A binder for this site had to cover the greasy side chains of a sheet and its neighboring helix while accommodating the charged residues and exposed backbone around them. The target was an AAA+ ATPase domain-containing protein from the leotiomyceta fungi, and the binder was a helical miniprotein of 94 residues. All structures and effects described here are predictions from a model, and none has been checked by experiment.

Target sequence: MAGKSLILLLCGPPGVGKTLTAESAAERTKTPLYTLSAGDLGTNADQVEHSLSQALEMCALWKSVMLIDEADVFLETRKTDNLERNELVSVFLRLLEYYKGLLFLTTNRVSAIDTAFESRIDLIIPYGDLDQTARRQVWVNFANILVGGTHELGDADFDELSRRELNGRQIKNAVKTALMLADSEGKKLQMEHLKIVLEVRRRAAEYLRQG

Starting binder: LFEKLLDNVEKFFEKRKDEFDDEFKERFEKLLERLKELLKKRERNRRNGEDDEERRENLEAIYSILEGIAVLIVKNWLKRQEERERRERRRRRR

Predicted complex (target, then binder):
């Protein structure tokens, strides 16, 4: 009987060490690592099937650790309103069914994984709670970069800000808008300015969800 | 989310534990118990508040355990592949 596959899925927000886990496993087991990004595989299902099938076959033959980074497009729940993506997911499911090697997958999405993958993925490792630390660093970075001088935000402010579930674009925009508000008042950027901007954002998002 | 992490790791181990020798089983169980301790500490700290250094240290410890689990799983898989190949070569020679 041929050997059993080993397929691990690492999921969670960007910047939390998902890829590092796969890289560390390959390094510490002295195993070659072959990395693909989902974007490198082309744009249509036939091209993706050909390219991915060749990569998987090569990795199985050489007993390499394969890492497919940012595999979101291949793992998404199939929906009636996105037939092209459904075809990619179906191709990937087929290829995983026959893969006999070692594979790491990374995704930024925990809740959007098609249920058909539950039987094909051996272990799912979510990193969800780890993203608050990464968000804090993003807030610190943008506050320091965009202000160009000094601001009045402290560690407690950044801790509070990091608990809000925002992506990097939203954080950047919030800092930019809050800085404009502070400048219009002739003040340095303060937590009060960010609270105002974030409340306006919250109300706008609530309005759009309601209609 | 971390509750789902523990459940996933335990399910993986129970499903495939016969693929582990006794030494790897013991190592896996030790890592799993340590993961449980760190996750309980993280939940208490989120409810009670903690300074940033304690939070960072706890998260780094969780990362280290997750890497250890991944390394152990990969080592075991590679060992089983190598053993299977050795048995096949012996059969062909005989």
């Amino acid at each position: 009987m041929a050997g059993k596959s080993l397929i691990l899925l690492l999921c969670g927000p960007p910047g939390v060490g998902k890829t590092l886990t796969a890289e560390s496993a390959a390094e510490r087991t002295k195993t070659p690592l072959y990395t693909l990004s989902a974007g490198d595989l082309g744009t249509n299902a036939d091209q993706v099937e050909h390219s991915l099938s060749q990569a998987l076959e090569m990795c199985a033959l050489w007993k390499s650790v394969m890492l497919i980074d940012e595999a979101d497009v291949f793992l998404e729940t199939r929906k009636t309103d996105n037939l092209e993506r459904n075809e990619l997911v179906s191709v990937f499911l087929r290829l995983l069914e026959y893969y006999k090697g070692l594979l790491f997958l990374t995704t930024n999405r925990v809740s959007a994984i098609d249920t058909a993958f539950e039987s094909r993925i051996d272990l799912i490792i979510p990193y969800g709670d780890l993203d608050q630390t990464a968000r804090r660093q993003v807030w610190v970075n943008f506050a320091n970069i965009l202000v160009g001088g000094t601001h009045e935000l402290g560690d407690a402010d950044f801790d509070e800000l990091s608990r809000r579930e925002l992506n990097g674009r939203q954080i950047k925009n919030a800092v930019k808008t809050a800085l404009m508000l502070a400048d219009s008042e002739g003040k340095k950027l303060q937590m009060e300015h960010l609270k105002i901007v974030l409340e306006v954002r919250r109300r706008a998002a609530e309005y759009l969800r309601q209609g | 989310l971390f509750e789902k992490l523990l459940d996933n790791v335990e399910k993986f181990f129970e499903k495939r534990k016969d693929e582990f020798d006794d030494e790897f089983k013991e190592r896996f169980e030790k890592l799993l118990e340590r993961l449980k301790e760190l996750l309980k500490k993280r939940e208490r700290n989120r409810r009670n508040g903690e300074d940033d250094e304690e939070r960072r240290e706890n998260l780094e410890a969780i990362y280290s355990i997750l890497e250890g689990i991944a390394v152990l799983i990969v080592k075991n898989w590679l060992k089983r592949q190598e053993e299977r190949e050795r048995r096949e070569r012996r059969r062909r020679r005989r």

At the start, the binder's first helix lay along the target strand from Leu123 to Pro126. Its third helix crossed the target helix bearing Ser24 and Arg28 and reached the sheet residues Leu6, Leu102 and Phe104.

## Design 1: N8Q

N8Q lowered predicted affinity. The binder's Asn8, in the first helix, had hydrogen-bonded to the backbone of target Ile124, whereas glutamine merely rested against that residue. The pose shifted, and binder Arg42 lost its salt bridge to target Asp129. The extra methylene probably carried the amide out of register with the strand.

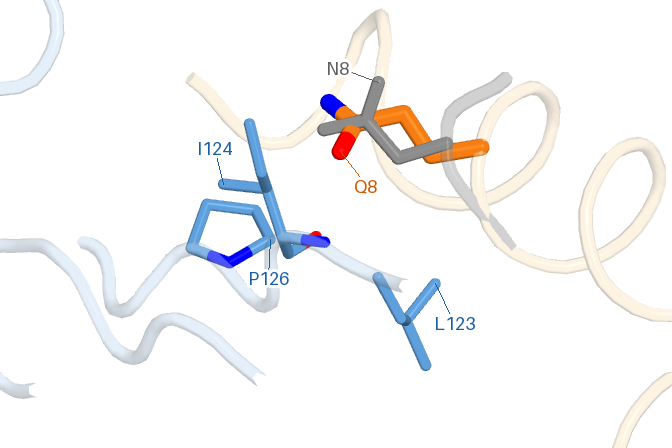
N8Q beside target Leu123, Ile124 and Pro126, with the old side chain in gray, the new one in orange and target residues in blue. Only one of the repeated predictions is pictured each time, with dashes for its possible hydrogen bonds; the text counts only contacts that most of the models share.

## Design 2: N8H, R55Y, E85Y

Together, N8H, R55Y and E85Y were disfavored by the calculation. Histidine, like glutamine, touched target Ile124 without the backbone hydrogen bond. In the third helix, Tyr55 gained a hydrogen bond to target Asp131, but Tyr85 gave up the glutamate's salt bridge to target Lys63. The losses may have outweighed the gain, though no mutation was isolated.

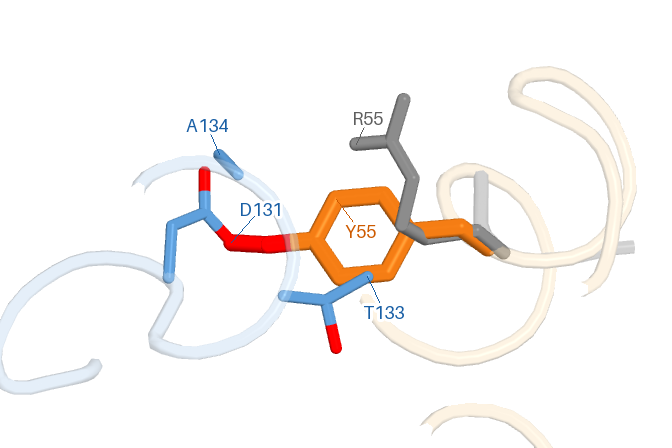
R55Y near target Asp131, Thr133 and Ala134, with the old binder laid onto the new pose.

## Design 3: D52L, L59Y, L78F

Predicted affinity rose with D52L, L59Y and L78F, all in the third helix. Leu52 replaced a carboxylate that had sat near target Asp159, presumably easing repulsion. Tyr59 only grazed target Val16, much as the leucine had grazed Thr133. Leu78 had contacted target Thr29, while the broader phenylalanine ring lay against Thr31, Lys63, Val65 and Leu102. Credit could not be divided, and all three were carried into the running best.

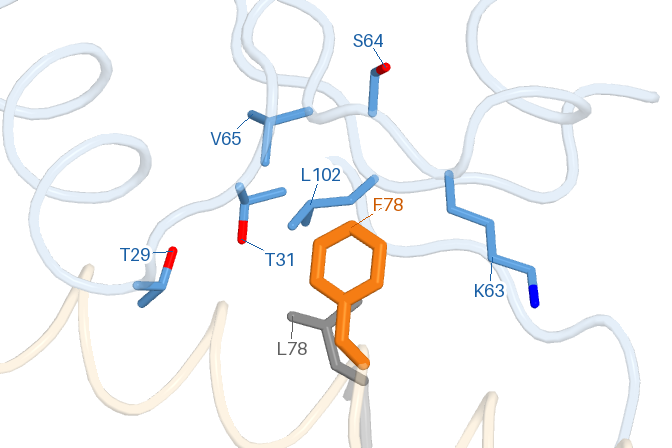
L78F among target Thr29, Thr31, Lys63, Ser64, Val65 and Leu102.

## Design 4: E19N, V71I, I73Y

The combination of E19N, V71I and I73Y gave much lower predicted affinity, and the model found no reliable pose. Binder Glu19 had paired with target Lys4, Val71 had fitted against Ala25 and Arg28, and Ile73 had rested on Leu6. Removing the charge or crowding either nonpolar contact could have been responsible.

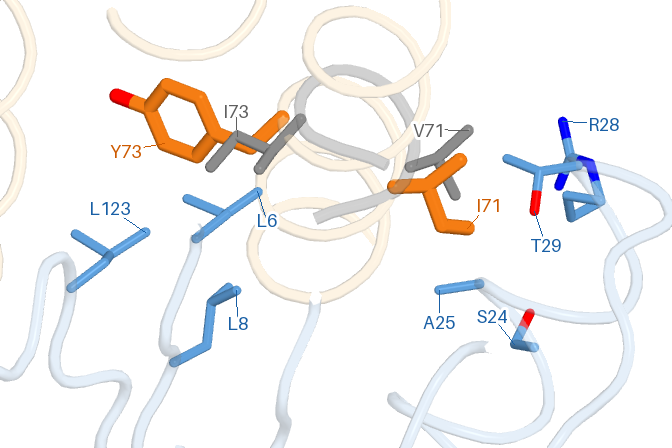
V71I and I73Y with target Leu6, Leu8, Ser24, Ala25, Arg28, Thr29 and Leu123.

## Design 5: W77Y

The calculation favored W77Y, which joined the running best. Like tryptophan, tyrosine at this third-helix position hydrogen-bonded to the backbone of target Lys4 and lay against Leu6, Gly101 and Leu102. A smaller ring may have fitted more comfortably, but the unchanged contacts did not explain the gain.

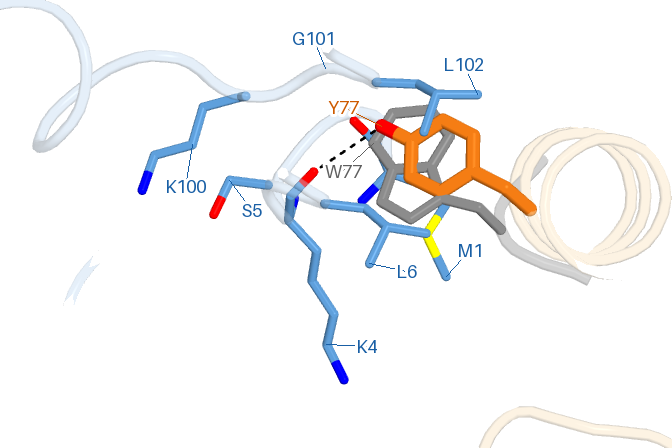
W77Y beside target Lys4, Leu6, Gly101 and Leu102.

## Design 6: E67A, I73V, Y77H

With E67A, I73V and Y77H, predicted affinity fell sharply and no dependable pose emerged. Binder Glu67 had made a hydrogen bond to target Ser24 and a salt bridge to Arg28, Ile73 had covered Leu6 and Leu8, and Tyr77 had reached Leu102. Each replacement was smaller, so the third helix may have lost too much contact surface at once.

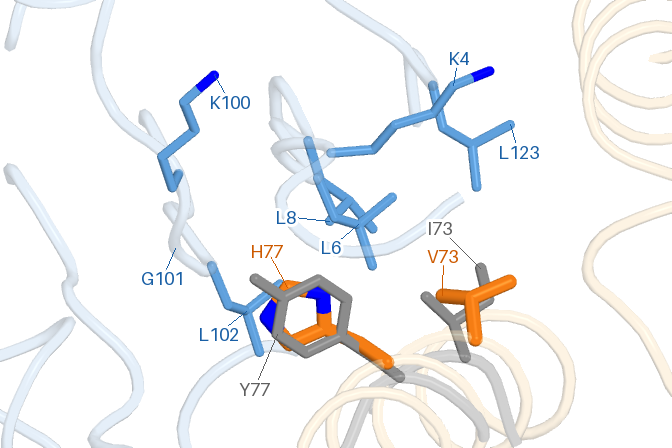
Y77H and I73V with target Lys4, Leu6, Leu8, Gly101, Leu102 and Leu123.

## Design 7: K75R

K75R left predicted affinity essentially unchanged and was not kept. In the third helix, arginine settled against target Thr29, which lysine had only brushed. It retained the positive charge and gained no polar partner, so the closer contact apparently mattered little.

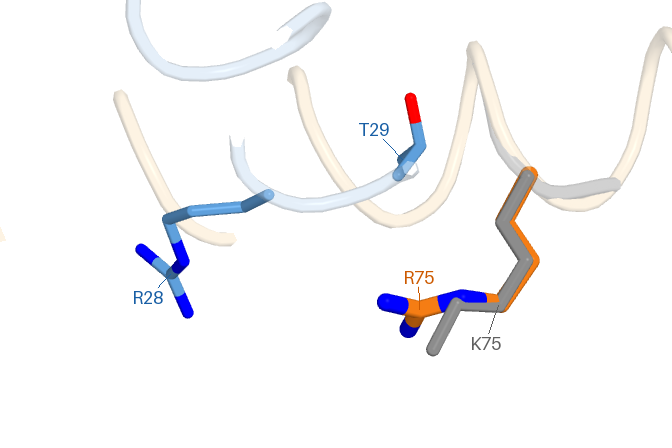
K75R near target Arg28 and Thr29.

## Design 8: L5E

Predicted affinity was lower with L5E. Leu5, in the binder's first helix, had covered target Ile125 and Pro126, but glutamate reached only the proline. These nonpolar side chains offered a carboxylate little compensation for shedding water, a likely source of the penalty.

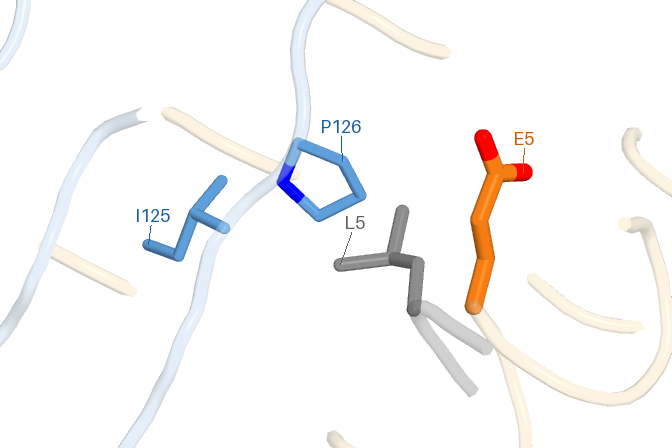
L5E against target Ile125 and Pro126.

## Design 9: E67I

The calculation was indifferent to E67I, so the running best retained glutamate. Isoleucine gave up the hydrogen bond to target Ser24 and the salt bridge to Arg28, yet nestled against both residues. Nonpolar contact could apparently stand in for the polar bonds here.

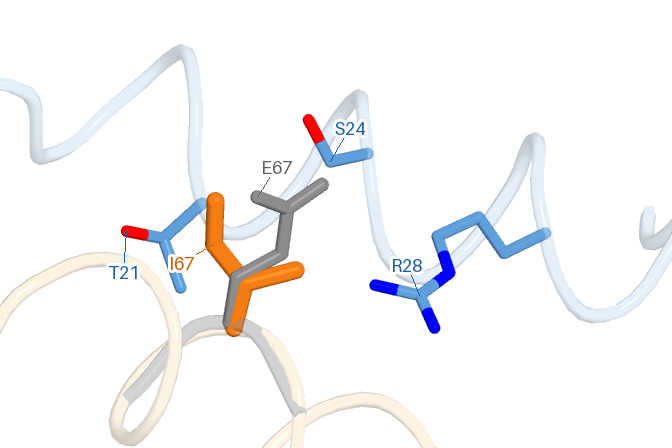
E67I beside target Thr21, Ser24 and Arg28.

## Design 10: I73P

I73P was strongly disfavored by the calculation. Proline still touched target Leu6 but lost Leu8. Elsewhere, binder Leu5, Glu67 and Val74 lost contact with target Ile125, Ser24 and Thr29, respectively, while new contacts appeared near the binder's N-terminus. Proline lacks a backbone amide hydrogen and probably distorted the third helix, spreading the damage.

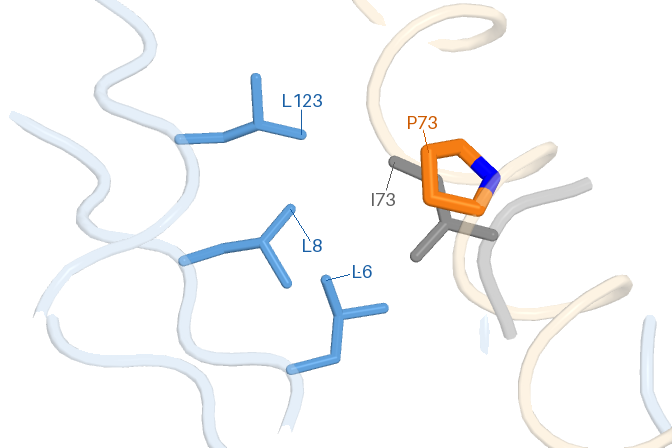
I73P near target Leu6, Leu8 and Leu123.

## Design 11: L5H, R56H, F78L

A large drop in predicted affinity followed L5H, R56H and F78L, with no trustworthy pose. Binder Leu5 had covered target Ile125 and Pro126, and Phe78 had filled the patch around Val65 and Leu102. Arg56 had touched target Thr133 and the like-charged Arg136. Weakening nonpolar contacts on both helices was a plausible cause, though the individual effects remained unknown.

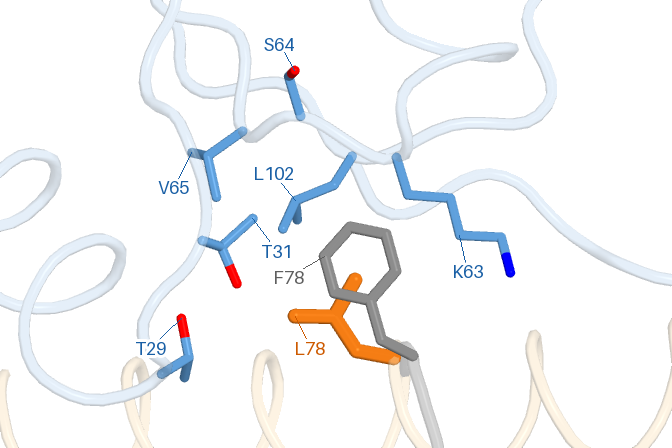
F78L among target Thr29, Thr31, Lys63, Ser64, Val65 and Leu102.

## Design 12: Y77F

Y77F made no appreciable difference to predicted affinity, and tyrosine stayed. Phenylalanine lost the hydrogen bond to the target's Lys4 backbone but kept Leu6, Gly101 and Leu102 and added Ser5. Binder Val74 gained target Val65, while Glu19 lost its salt bridge to Lys4. The ring therefore seemed more important than its hydroxyl.

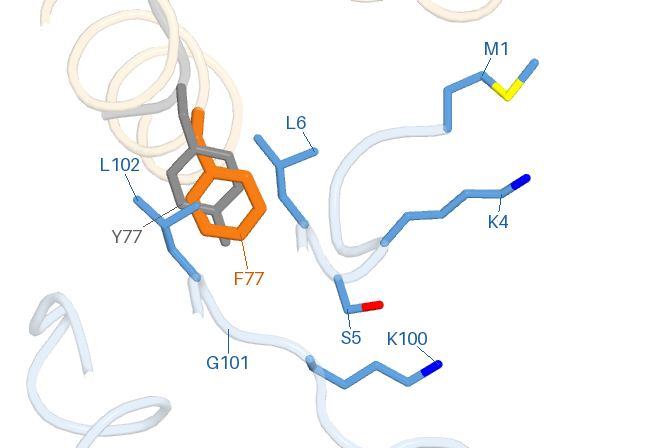
Y77F beside target Lys4, Ser5, Leu6, Gly101 and Leu102.

## Design 13: L1M

Predicted affinity held level with L1M, which was not adopted. At the binder's N-terminus, methionine preserved leucine's contacts with target Pro126, Tyr127 and Gly128 and extended to Val110. More contact at this probably mobile end brought no evident benefit.

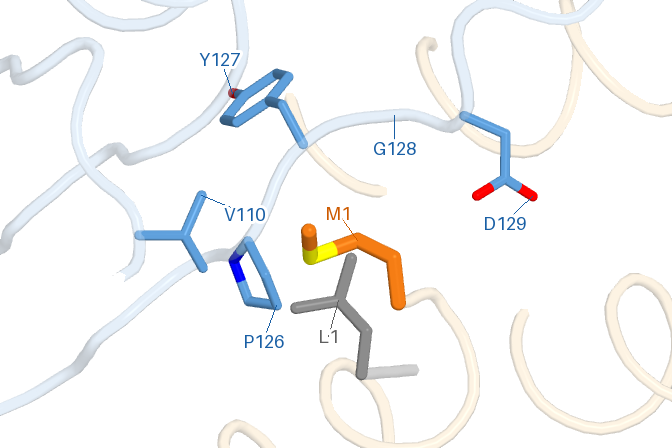
L1M near target Val110, Pro126, Tyr127, Gly128 and Asp129.

## Design 14: F2E, Y63F, Y77V

The calculation disfavored F2E, Y63F and Y77V as a set. Neither residue at binder position 2 held a steady contact, and the ring at 63 moved from target Tyr127 to Gln137. Val77 retained only target Leu6, losing the backbone hydrogen bond along with Gly101 and Leu102. Nearby binder contacts rearranged, with Val74 leaving target Phe104 and Phe78 leaving Leu102. Poorer coverage of the sheet was a reasonable, but unisolated, explanation.

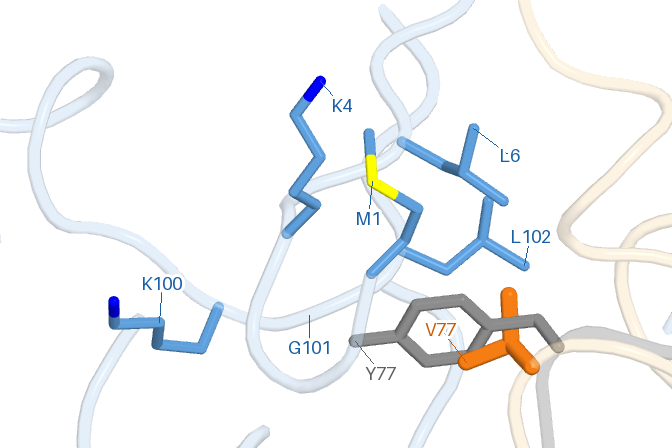
Y77V with target Lys4, Leu6, Gly101 and Leu102.

## Design 15: R80W

R80W reduced predicted affinity. Arg80, late in the third helix, had no lasting target contact, whereas tryptophan leaned on target Lys4. That added contact did not explain the decline, although a large hydrophobic ring may have been ill suited to this polar edge.

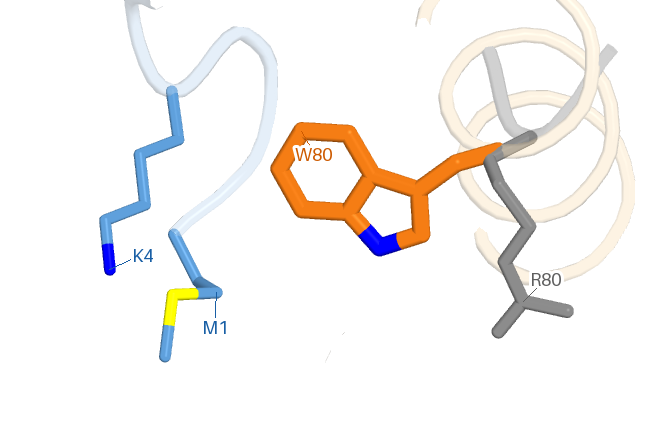
R80W near target Met1 and Lys4.

## Design 16: L1G

Predicted affinity was higher with L1G, and this design became the running best. Glycine scarcely touched target Pro126, Tyr127 and Gly128, where leucine had rested. Instead, binder Phe2 settled onto Tyr127 and Gly128, and Arg55 gained contact with target Asp131. Binder Arg56 also no longer sat near the like-charged target Arg136. Removing the terminal side chain may have made room for this seating, which methionine would not have done.

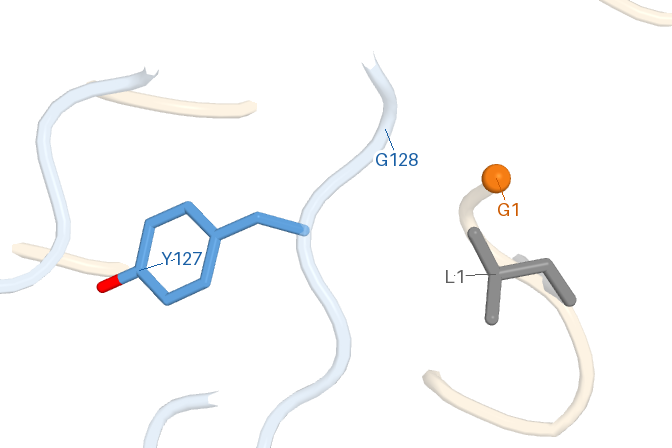
L1G beside target Tyr127 and Gly128, with the old binder laid onto the new pose.

## Design 17: Y63L

Y63L was neither favored nor disfavored, and the running best kept tyrosine. In the third helix, leucine maintained contact with target Tyr127 but lost Gly17, and binder Arg55 lost its salt bridge to target Asp131. Covering Tyr127 apparently did not require an aromatic ring.

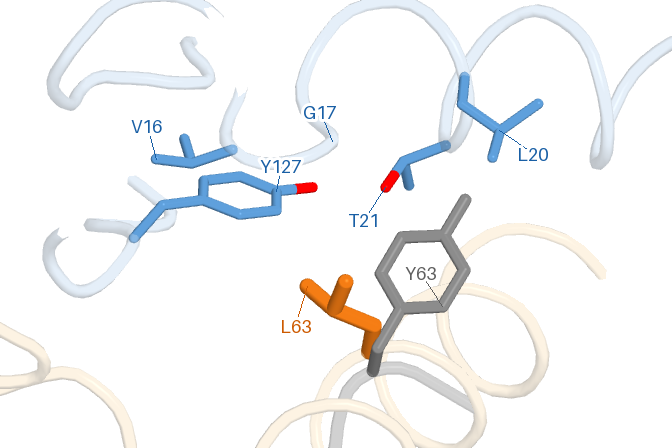
Y63L near target Val16, Gly17, Leu20, Thr21 and Tyr127.

## What the predictions favor

The best design overall was design 16, carrying L1G, D52L, L59Y, W77Y and L78F. Its interface was modelled with confidence, and its predicted affinity was far higher than that of the starting binder.

Final binder: GFEKLLDNVEKFFEKRKDEFDDEFKERFEKLLERLKELLKKRERNRRNGEDLEERRENYEAIYSILEGIAVLIVKNYFKRQEERERRERRRRRR

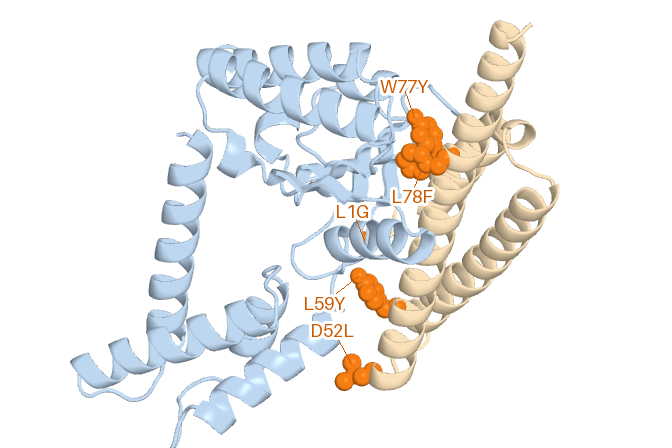
The final complex, with the target in pale blue, the binder in pale orange and side chains that differ from the start as orange spheres.

The predictions favored a largely nonpolar third helix, with binder Leu66, Ala70, Val71, Ile73 and Val74 covering the target's sheet and adjacent helix. Position 77 suited a tyrosine or phenylalanine ring against target Leu6 and Leu102. Phe78 beside it, Leu52 on target Thr133, and Tyr59, finally hydrogen-bonded to the backbone of target Val16 and Gly128, were supported only as a group.

On the first helix, the calculation preferred nonpolar Leu5 over target Ile125 and Pro126, and the short amide of Asn8 at the Ile124 backbone. Glycine was favored at position 1, with Phe2 lying on target Tyr127. Binder Arg16, Arg55, Glu67 and Glu85 formed salt bridges to target Asp122, Asp131, Arg28 and Lys63, respectively, although positions 63 and 67 tolerated aliphatic replacements.

The predictions argued against a carboxylate at binder position 5, glutamine at 8, proline at 73, tryptophan at 80, and shrinking several of the third helix's contact residues at once.